# Shaping a nanobody against D-aminoacyl-tRNA deacylase

A phenylalanine in a loop is the lone aromatic residue at this site on bacterial D-aminoacyl-tRNA deacylase. The rest of the site mixes aliphatic and charged side chains across strands and a helical face. All structures and outcomes here are computed, so they are plausible estimates and not measurements.

Target sequence: MRAVVQRVSRAEVRVEGERVARIGRGLLVLIGVSREDGEGDAVWLAEKLAGLRIFPDEAGKMGRSVLDVGGAVLTVSQFTLLGDCRKGRRPDFTGAAPAETALPLYERVNAHLREKGVRVETGVFGAHMDVELVNDGPVTLWLDSRV

Starting nanobody: QVQLVESGGGLVQAGGSLRLSCAASGRTFLIKTIGWFRQAQGKEREFVATIYRVVSIAYYTNSVKGRFTISRDDATNTVYLQMNSLKPEDTAIYYCAAQLYSSSGGEYSPSGYNYWGQGTQVTVSS

Predicted structure:
Amino acid sequence: MRAVVQRVSRAEVRVEGERVARIGRGLLVLIGVSREDGEGDAVWLAEKLAGLRIFPDEAGKMGRSVLDVGGAVLTVSQFTLLGDCRKGRRPDFTGAAPAETALPLYERVNAHLREKGVRVETGVFGAHMDVELVNDGPVTLWLDSRV
Amino acid sequence: QVQLVESGGGLVQAGGSLRLSCAASGRTFLIKTIGWFRQAQGKEREFVATIYRVVSIAYYTNSVKGRFTISRDDATNTVYLQMNSLKPEDTAIYYCAAQLYSSSGGEYSPSGYNYWGQGTQVTVSS
């Protein structure tokens, strides 16, 4: 399971011009589910997201997690993270899980984050979404449960 | 923002069948799941079945597995509950409910559902 994680001072998702989710300080997380992913991959990603120490402490060092700072996580399903761009100019998305597989695993990440006490906001699975954010840093991480 | 209208309730003999319908309208892109709950006289509202709007994944309470089938028609934004092998214990008011993506509640609890229909009475005679 792949994710792009951005530390944000704010983020929101809009669908058809209407705001469907908004957070202040926290993480915006784009999540791509592969055909090989299972429940273990979702749990691994949720644990990493909750525990990543990328928020500044009192000394200004990245020693705080999203939980430590009382921040929120905004998750967005993004199958295009599984795009294989190594051949030609058109990405190959055949490694991405179909919607019937991807949706339960994506929801498993959200549920696990909530179980750990994280406030979770979500986009609308399968919708065309406008994702707006202010990357605070910048701080951007690539996470991959299979490496 | 979402309206739900149930239909198809009625009186049926034990062993009979009914099909409930739930037509969704309004801002239906906000809906994650559409489900059915029921409330027998003197009891709390309980989960029956739910289905995801965008995929054919459904969940059922144990007492209806194998007898009830939830389905959807995307062209009409309608969810159906096919109830077979009905028992007197299935007698209740059946409510259609919509869970939004913004909900933090679970699929199996009334608190996870943001919009509700008016209810339709199902009575199963012995």
């Amino acid at each position: 399971m792949r994710a792009v994680v951005q530390r944000v001072s704010r983020a929101e998702v809009r669908v058809e011009g209407e705001r469907v989710a908004r957070i202040g300080r926290g993480l915006l997380v784009l999540i791509g589910v592969s055909r090989e992913d299972g429940e273990g991959d979702a749990v691994w990603l949720a644990e990493k997201l909750a525990g990543l120490r990328i928020f500044p402490d009192e000394a200004g060092k990245m020693g705080r997690s999203v939980l430590d700072v009382g921040g929120a996580v905004l998750t967005v399903s993004q199958f295009t993270l599984l795009g294989d761009c190594r051949k030609g100019r058109r990405p190959d998305f055949t490694g991405a899980a179909p919607a019937e597989t991807a949706l339960p695993l994506y929801e498993r990440v959200n549920a696990h984050l909530r179980e750990k006490g994280v406030r979770v906001e979500t986009g609308v699975f399968g919708a065309h979404m406008d994702v707006e954010l202010v990357n605070d840093g910048p701080v951007t991480l690539w996470l991959d449960s299979r490496v | 923002q979402v309206q739900l209208v149930e239909s198809g309730g009625g009186l049926v003999q034990a062993g009979g069948s009914l099909r409930l319908s739930c037509a969704a309208s309004g801002r239906t892109f906000l809906i994650k799941t559409i489900g059915w709950f029921r409330q027998a006289q003197g009891k709390e509202r309980e989960f029956v079945a739910t289905i995801y709007r965008v995929v054919s994944i459904a969940y059922y309470t144990n007492s209806v597995k194998g007898r009830f089938t939830i389905s959807r028609d995307d062209a009409t934004n309608t969810v159906y509950l096919q109830m077979n092998s009905l028992k007197p214990e299935d007698t209740a008011i059946y409510y259609c409910a919509a869970q939004l993506y913004s909900s933090s509640g679970g699929e199996y609890s009334p608190s996870g559902y943001n919009y509700w229909g008016q209810g339709t009475q199902v009575t199963v005679s012995s």

Numbering runs sequentially along each chain and follows no antibody scheme. At the start, the binder's CDR1 meets target strands: R27 forms a salt bridge with E18, F29 rests on V15, and L30 on V20. Its K32 pairs with target E107. In CDR2, Y52, V55 and I57 cover the target's helical A99, E100, L103 and P104, while Y101 in CDR3 touches target V124.

Each trial makes replacements in the incumbent, the best binder so far, and is compared with it.

## 1. What do T28→I and Y101→W do?

Prediction: The variant is expected to be a much stronger binder and becomes the incumbent. In CDR3, Y101 touches only target V124, whereas W101 reaches L103, V124 and F125 and makes a backbone hydrogen bond to T122. The larger ring plausibly fills this hydrophobic patch better. Position 28 in CDR1 has no lasting contact either way, though an indirect contribution is possible, and neighbouring F29 gains target E16.

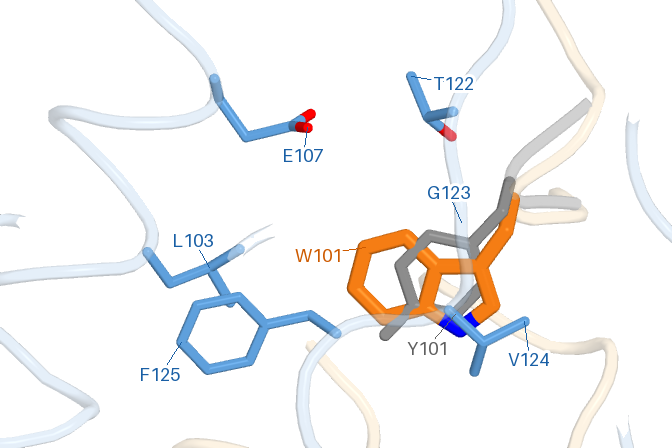
Y101→W beside target L103, T122, V124 and F125, with the old side chain gray, the new one orange and target residues blue. Here and below, any dashes link polar atoms that lie close in one sampled model; the text counts only contacts that most of the models share.

## 2. What follows from W101→M and S104→W?

Prediction: The pair is predicted to be very harmful. The incumbent's W101 spans the hydrophobic patch and its S104, also in CDR3, lies against target R114. The variant cannot be placed reliably. Flexible methionine may be a poor substitute for a broad ring, or tryptophan may crowd position 104.

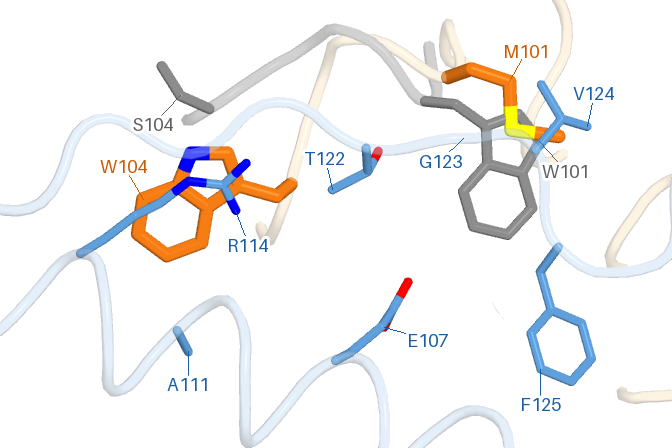
W101→M and S104→W near target R114, T122, V124 and F125.

## 3. How does the binder take S56→P and I57→V?

Prediction: A stronger binder is expected, and both CDR2 replacements carry forward. P56 grazes target E100, where serine has no stable contact. V57 keeps E100 but gives up isoleucine's contact with P104, and CDR1 loses some packing against target E16 and E18. The contacts do not explain the gain, although proline may steady the loop.

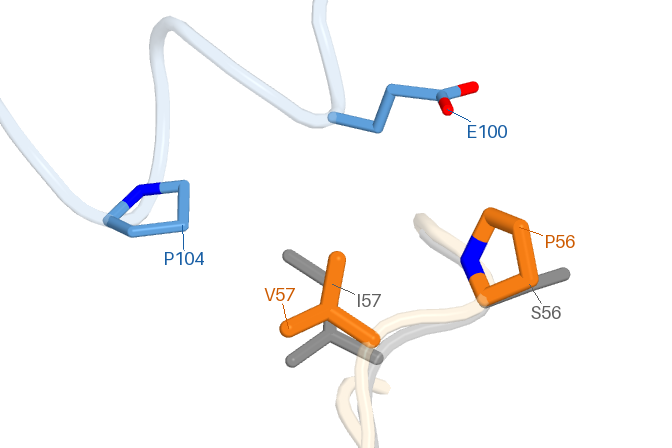
S56→P and I57→V with target E100 and P104.

## 4. What happens with R27→Y and S104→R?

Prediction: This variant is expected to be a weaker binder. Y27 lies against target E18 but cannot reproduce arginine's salt bridge. R104 loses serine's contact with target R114, perhaps because the two positive charges repel. The binder's F29 picks up target E16 and E18, apparently without making up the difference.

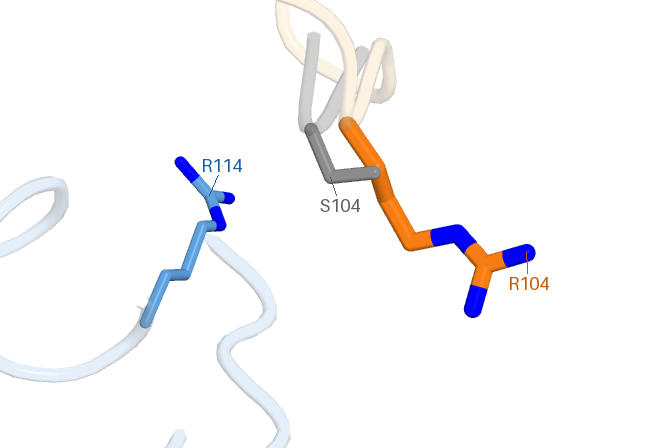
S104→R with target R114.

## 5. What about Y52→F with V57→I?

Prediction: The combination is predicted to be harmful. F52 keeps tyrosine's contact with target L103, and I57 adds P104 to E100. However, the binder's own E107, in CDR3, now sits near the target's E107, and binder K32 loses its packing against that target glutamate. Repulsion between the two acids may outweigh the added contact.

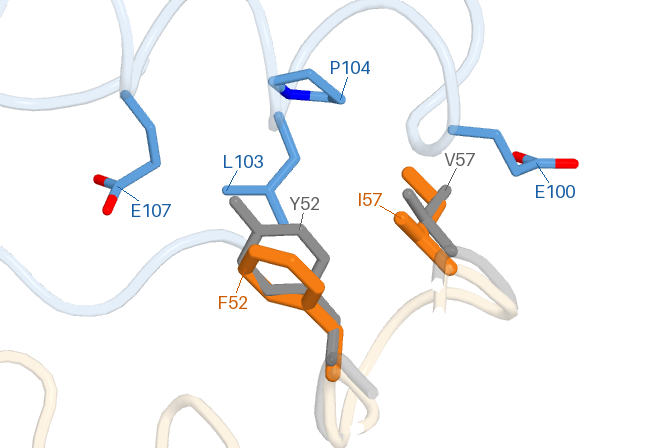
Y52→F and V57→I among target E100, L103, P104 and E107.

## 6. What about Y52→F with E107→P?

Prediction: The result is expected to be a stronger binder, and it takes over as incumbent. F52 contacts target E107 as well as L103. Binder position 107 has no persistent contact before or after, but proline removes a negative charge that could approach the target's E107, and may stiffen CDR3. The gain comes despite binder K32 nearing the like-charged target R114. Since F52 also appears in trial 5, its partner seems to matter.

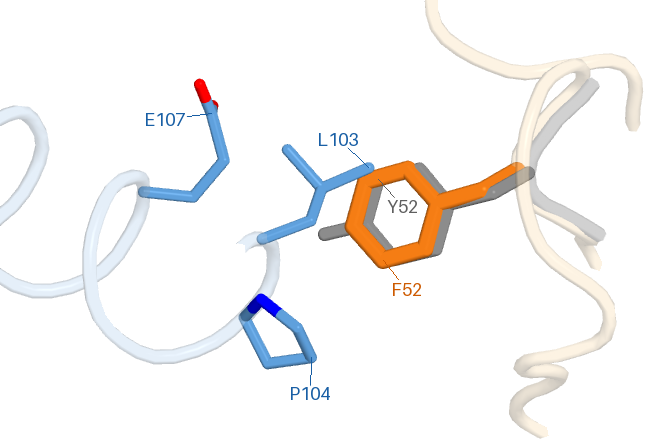
Y52→F beside target L103, P104 and E107.

## 7. Where do V57→H and Y59→M lead?

Prediction: They lead to what is expected to be a weaker binder. In CDR2, V57 now touches both target E100 and P104, while histidine retains only P104. M59 loses tyrosine's light touch on P104. Compact valine probably fits this helical surface better than a polar ring, though either replacement could be responsible.

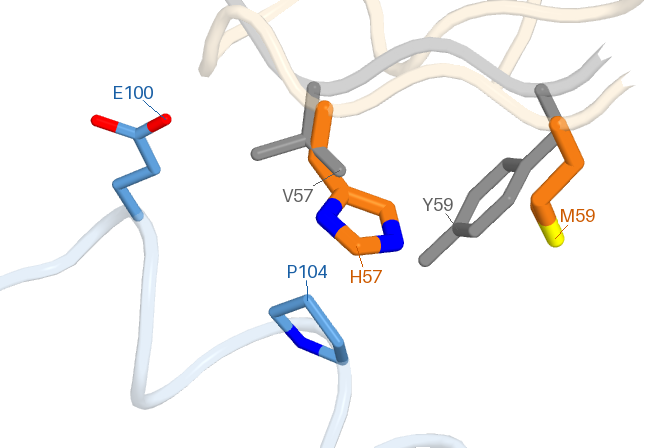
V57→H and Y59→M with target E100 and P104.

## 8. What is the effect of R27→H and V54→E?

Prediction: These replacements are predicted to be severely harmful, and no dependable binding arrangement emerges. Histidine is shorter than R27 and mostly neutral, making it a poor partner for target E18. Glutamate puts a charge where V54 of CDR2 brushes the hydrophobic target residues L103 and F125. Both are plausible costs.

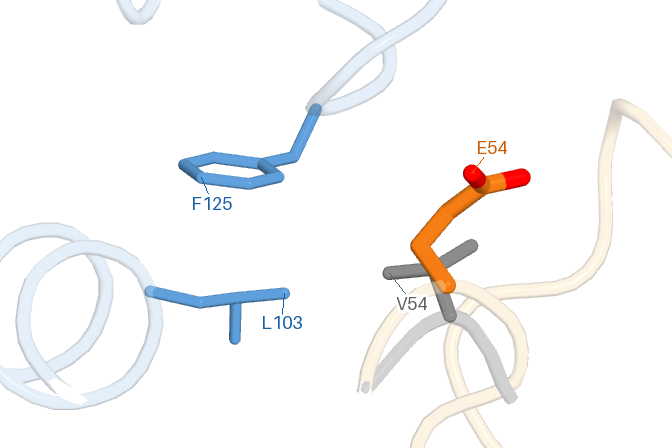
V54→E near target L103 and F125.

## 9. How do R27→D and V55→L fare?

Prediction: A far weaker binder is expected, with its position on the target uncertain. Aspartate would face target E18 with a like charge in place of R27's salt bridge. V55 nestles against target A99, E100 and L103, where leucine's longer shape may fit poorly.

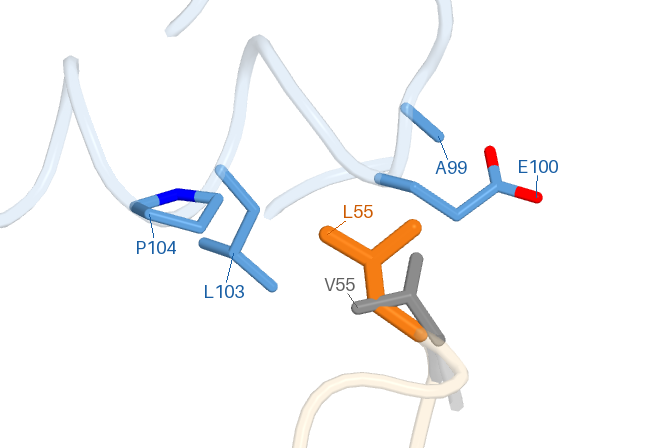
V55→L laid onto the earlier design's pose, with target A99, E100, L103 and P104.

## 10. What comes of F29→Y and F52→V?

Prediction: Together they are predicted to be highly harmful, leaving no convincing model of the complex. F29 rests on target V15, a nonpolar contact that may not welcome a hydroxyl. F52 covers target L103 and E107, which valine is probably too short to span.

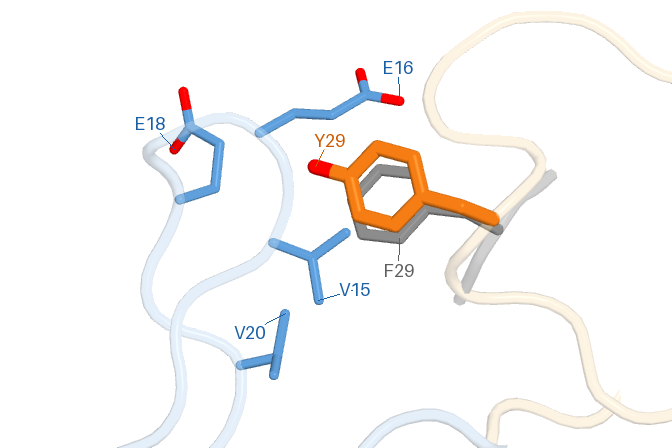
F29→Y near target V15, E16, E18 and V20.

## 11. What changes with W101→S and S103→D?

Prediction: The variant is expected to be a much weaker binder, and it finds no reliable placement. Serine removes the ring that covers target L103, V124 and F125. Binder S103, in CDR3, only skims target R114. Aspartate there could in principle pair with the arginine, but any such benefit does not rescue the design.

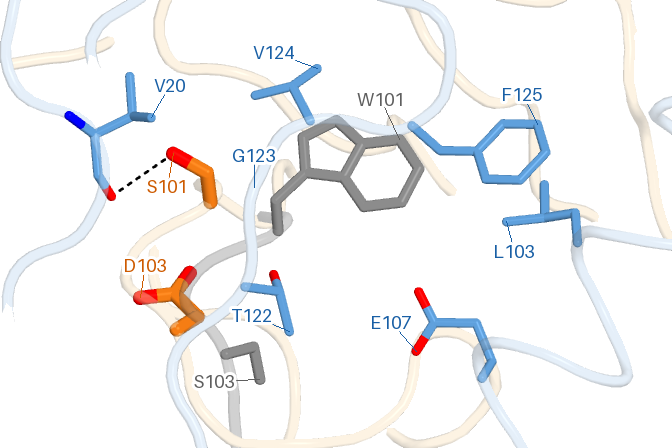
W101→S and S103→D with target L103, T122, V124 and F125.

## 12. What do V57→Y and S104→Y bring?

Prediction: The two tyrosines are predicted to be very harmful. Y57 keeps target P104 but loses E100. Y104 only brushes target R114 and V120, whereas serine sits firmly against R114. Although binder F52 gains target P104, the rings appear too bulky for one or both positions.

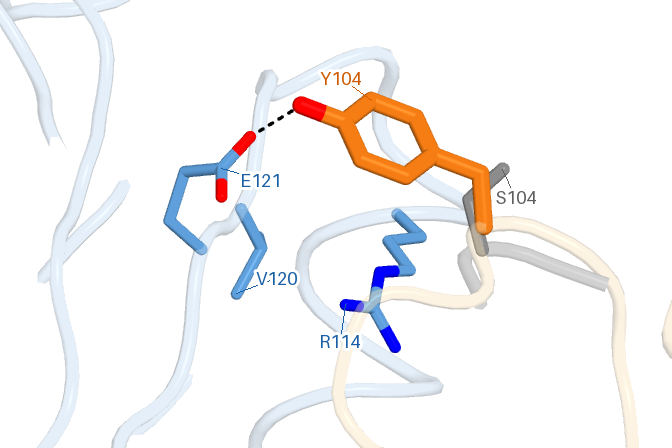
S104→Y beside target R114, V120 and E121.

## 13. What results from V55→I and V57→I?

Prediction: A weaker binder is expected. I55 keeps target A99, E100 and L103 and adds P104, while I57 loses P104 and holds only E100. Between them, the larger side chains cover the same target residues as before. The contacts offer no clear explanation, though slight crowding against the helix is possible.

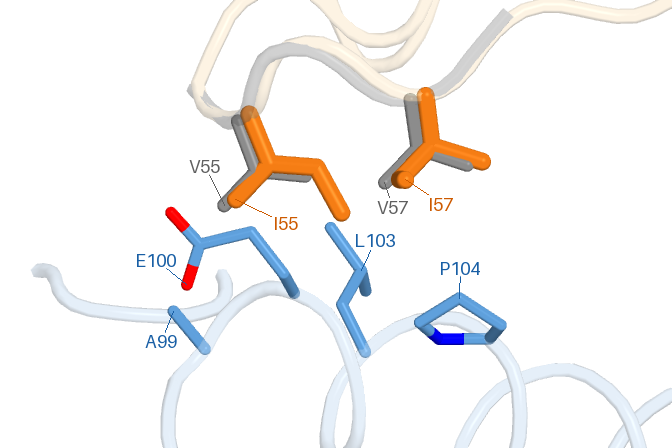
V55→I and V57→I along target A99, E100, L103 and P104.

## 14. How do V54→S and S104→R play out?

Prediction: This pair is predicted to be strongly harmful. S54 keeps valine's faint contacts with target L103 and F125, but with a polar group. R104 leaves target R114 and forms a salt bridge with E121, close to the like-charged R119. Binder W101 also gains target Y106 and E107. New contacts need not mean progress: here they may reflect a displaced CDR3.

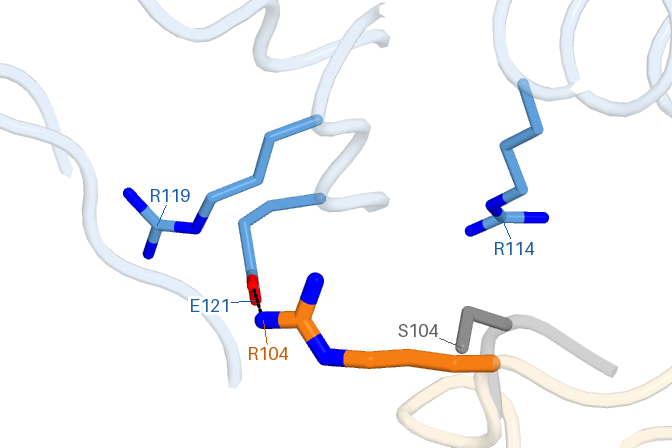
S104→R among target R114, R119 and E121.

## 15. What happens with F52→Y and W101→Y?

Prediction: Restoring both starting residues is expected to give a far weaker binder. Y52 touches target L103 and E107 just as phenylalanine does. Y101 retains V124, F125 and the backbone hydrogen bond to T122, but misses L103. Together with trial 1, this suggests that tryptophan's reach to L103 matters, though neither trial changes position 101 alone.

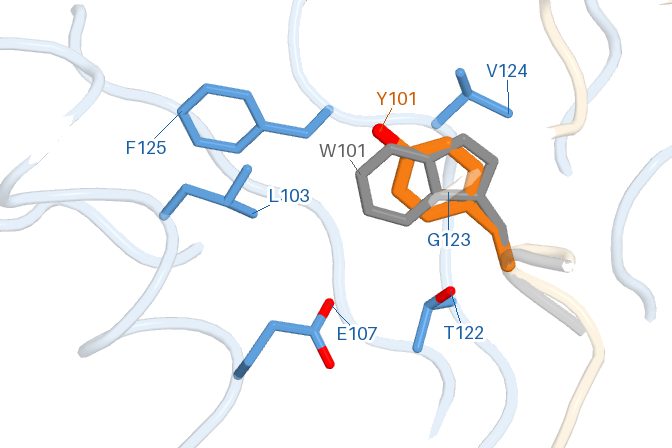
W101→Y with target L103, T122, V124 and F125.

## 16. What follows from F29→P and V57→I?

Prediction: The change is predicted to be very harmful. Proline trades F29's solid contact with target V15 for glancing ones with V15, E16 and V124, and may reshape CDR1. I57 touches target E100 and P104, as valine does. Elsewhere, binder R27 and L30 gain packing against target E18 and V20, K32 moves away from target R114, and F52 loses target E107. The missing ring at 29 is a likely cost, but every variant carrying V57→I has also lost ground.

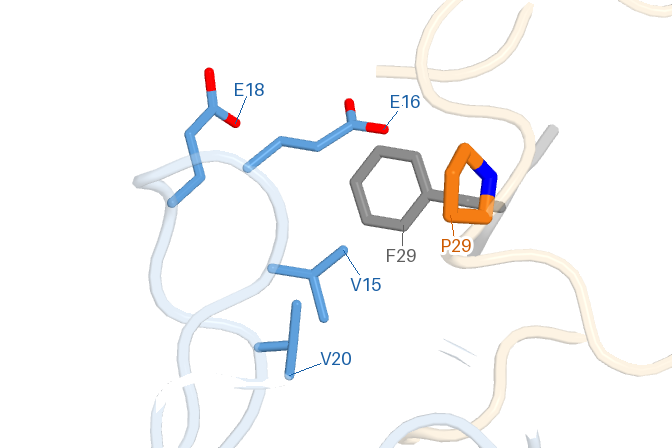
F29→P near target V15, E16, E18 and V20.

## 17. What do K32→I and F52→L do?

Prediction: The variant is expected to be a much weaker binder, with no trustworthy bound structure. Isoleucine in CDR1 ends K32's proximity to the positive target R114, but also removes its salt bridge with target E107. Leucine takes away the flat ring that F52 lays over target L103 and E107. Both replacements thus disturb contacts with the same glutamate.

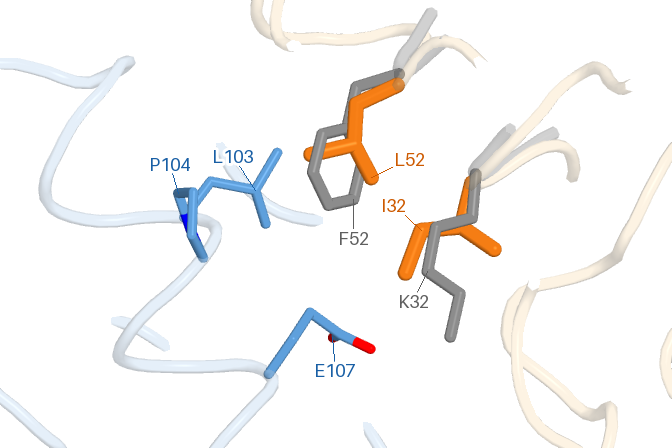
K32→I and F52→L laid onto the earlier design's pose, with target L103, P104 and E107.

## 18. How do V57→T and Y59→F fare?

Prediction: These conservative replacements are predicted to be harmful. T57 keeps target P104 and swaps valine's packing against E100 for a hydrogen bond to its backbone. F59 loses tyrosine's slight contact with P104, while binder F52 gains that residue. The new hydrogen bond may not repay the cost of burying a hydroxyl, though the effect of F59 cannot be separated.

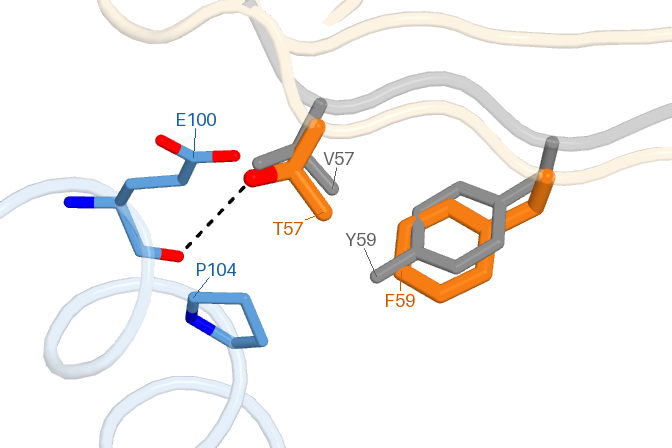
V57→T and Y59→F with target E100 and P104.

## What does this target want from a binder?

The best design is the one from trial 6, which is expected to be a much stronger binder than the start and has a confidently modelled interface. It carries T28→I, Y52→F, S56→P, I57→V, Y101→W and E107→P.

Final nanobody: QVQLVESGGGLVQAGGSLRLSCAASGRIFLIKTIGWFRQAQGKEREFVATIFRVVPVAYYTNSVKGRFTISRDDATNTVYLQMNSLKPEDTAIYYCAAQLWSSSGGPYSPSGYNYWGQGTQVTVSS

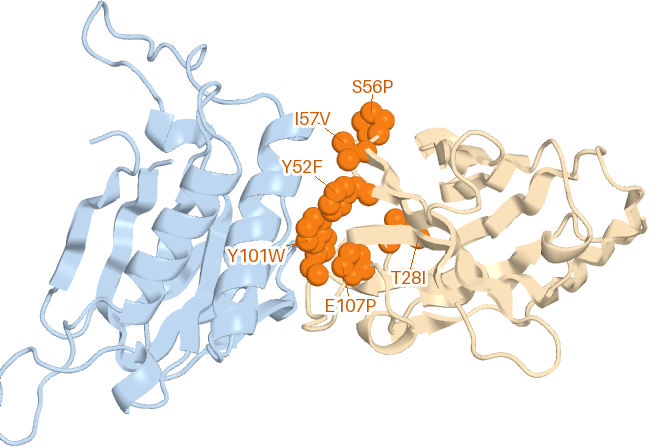
The final complex, with the target pale blue, the binder pale orange and side chains that differ from the start as orange spheres.

Because replacements come in pairs, the preferences at single positions are inferences. The predictions favor tryptophan at binder position 101, covering target L103, V124 and F125 with a backbone hydrogen bond to T122. They favor aromatic rings at 29, against target V15, and at 52, against target L103 and E107, with phenylalanine at both in the best design. Positive charges at R27 and K32 complement target E18 and E107.

Along the target helix from A99 to P104, the predictions favor compact nonpolar side chains in CDR2: V55, P56 and V57. Small S104 suits the space beside target R114, and proline at binder 107 accompanies a gain even without direct contact.

The changes to avoid, on these predictions, are shrinking the aromatic side chains, giving up either salt bridge, enlarging positions 55, 57 or 104, making V54 polar, and bringing acidic residues close to the target's glutamates.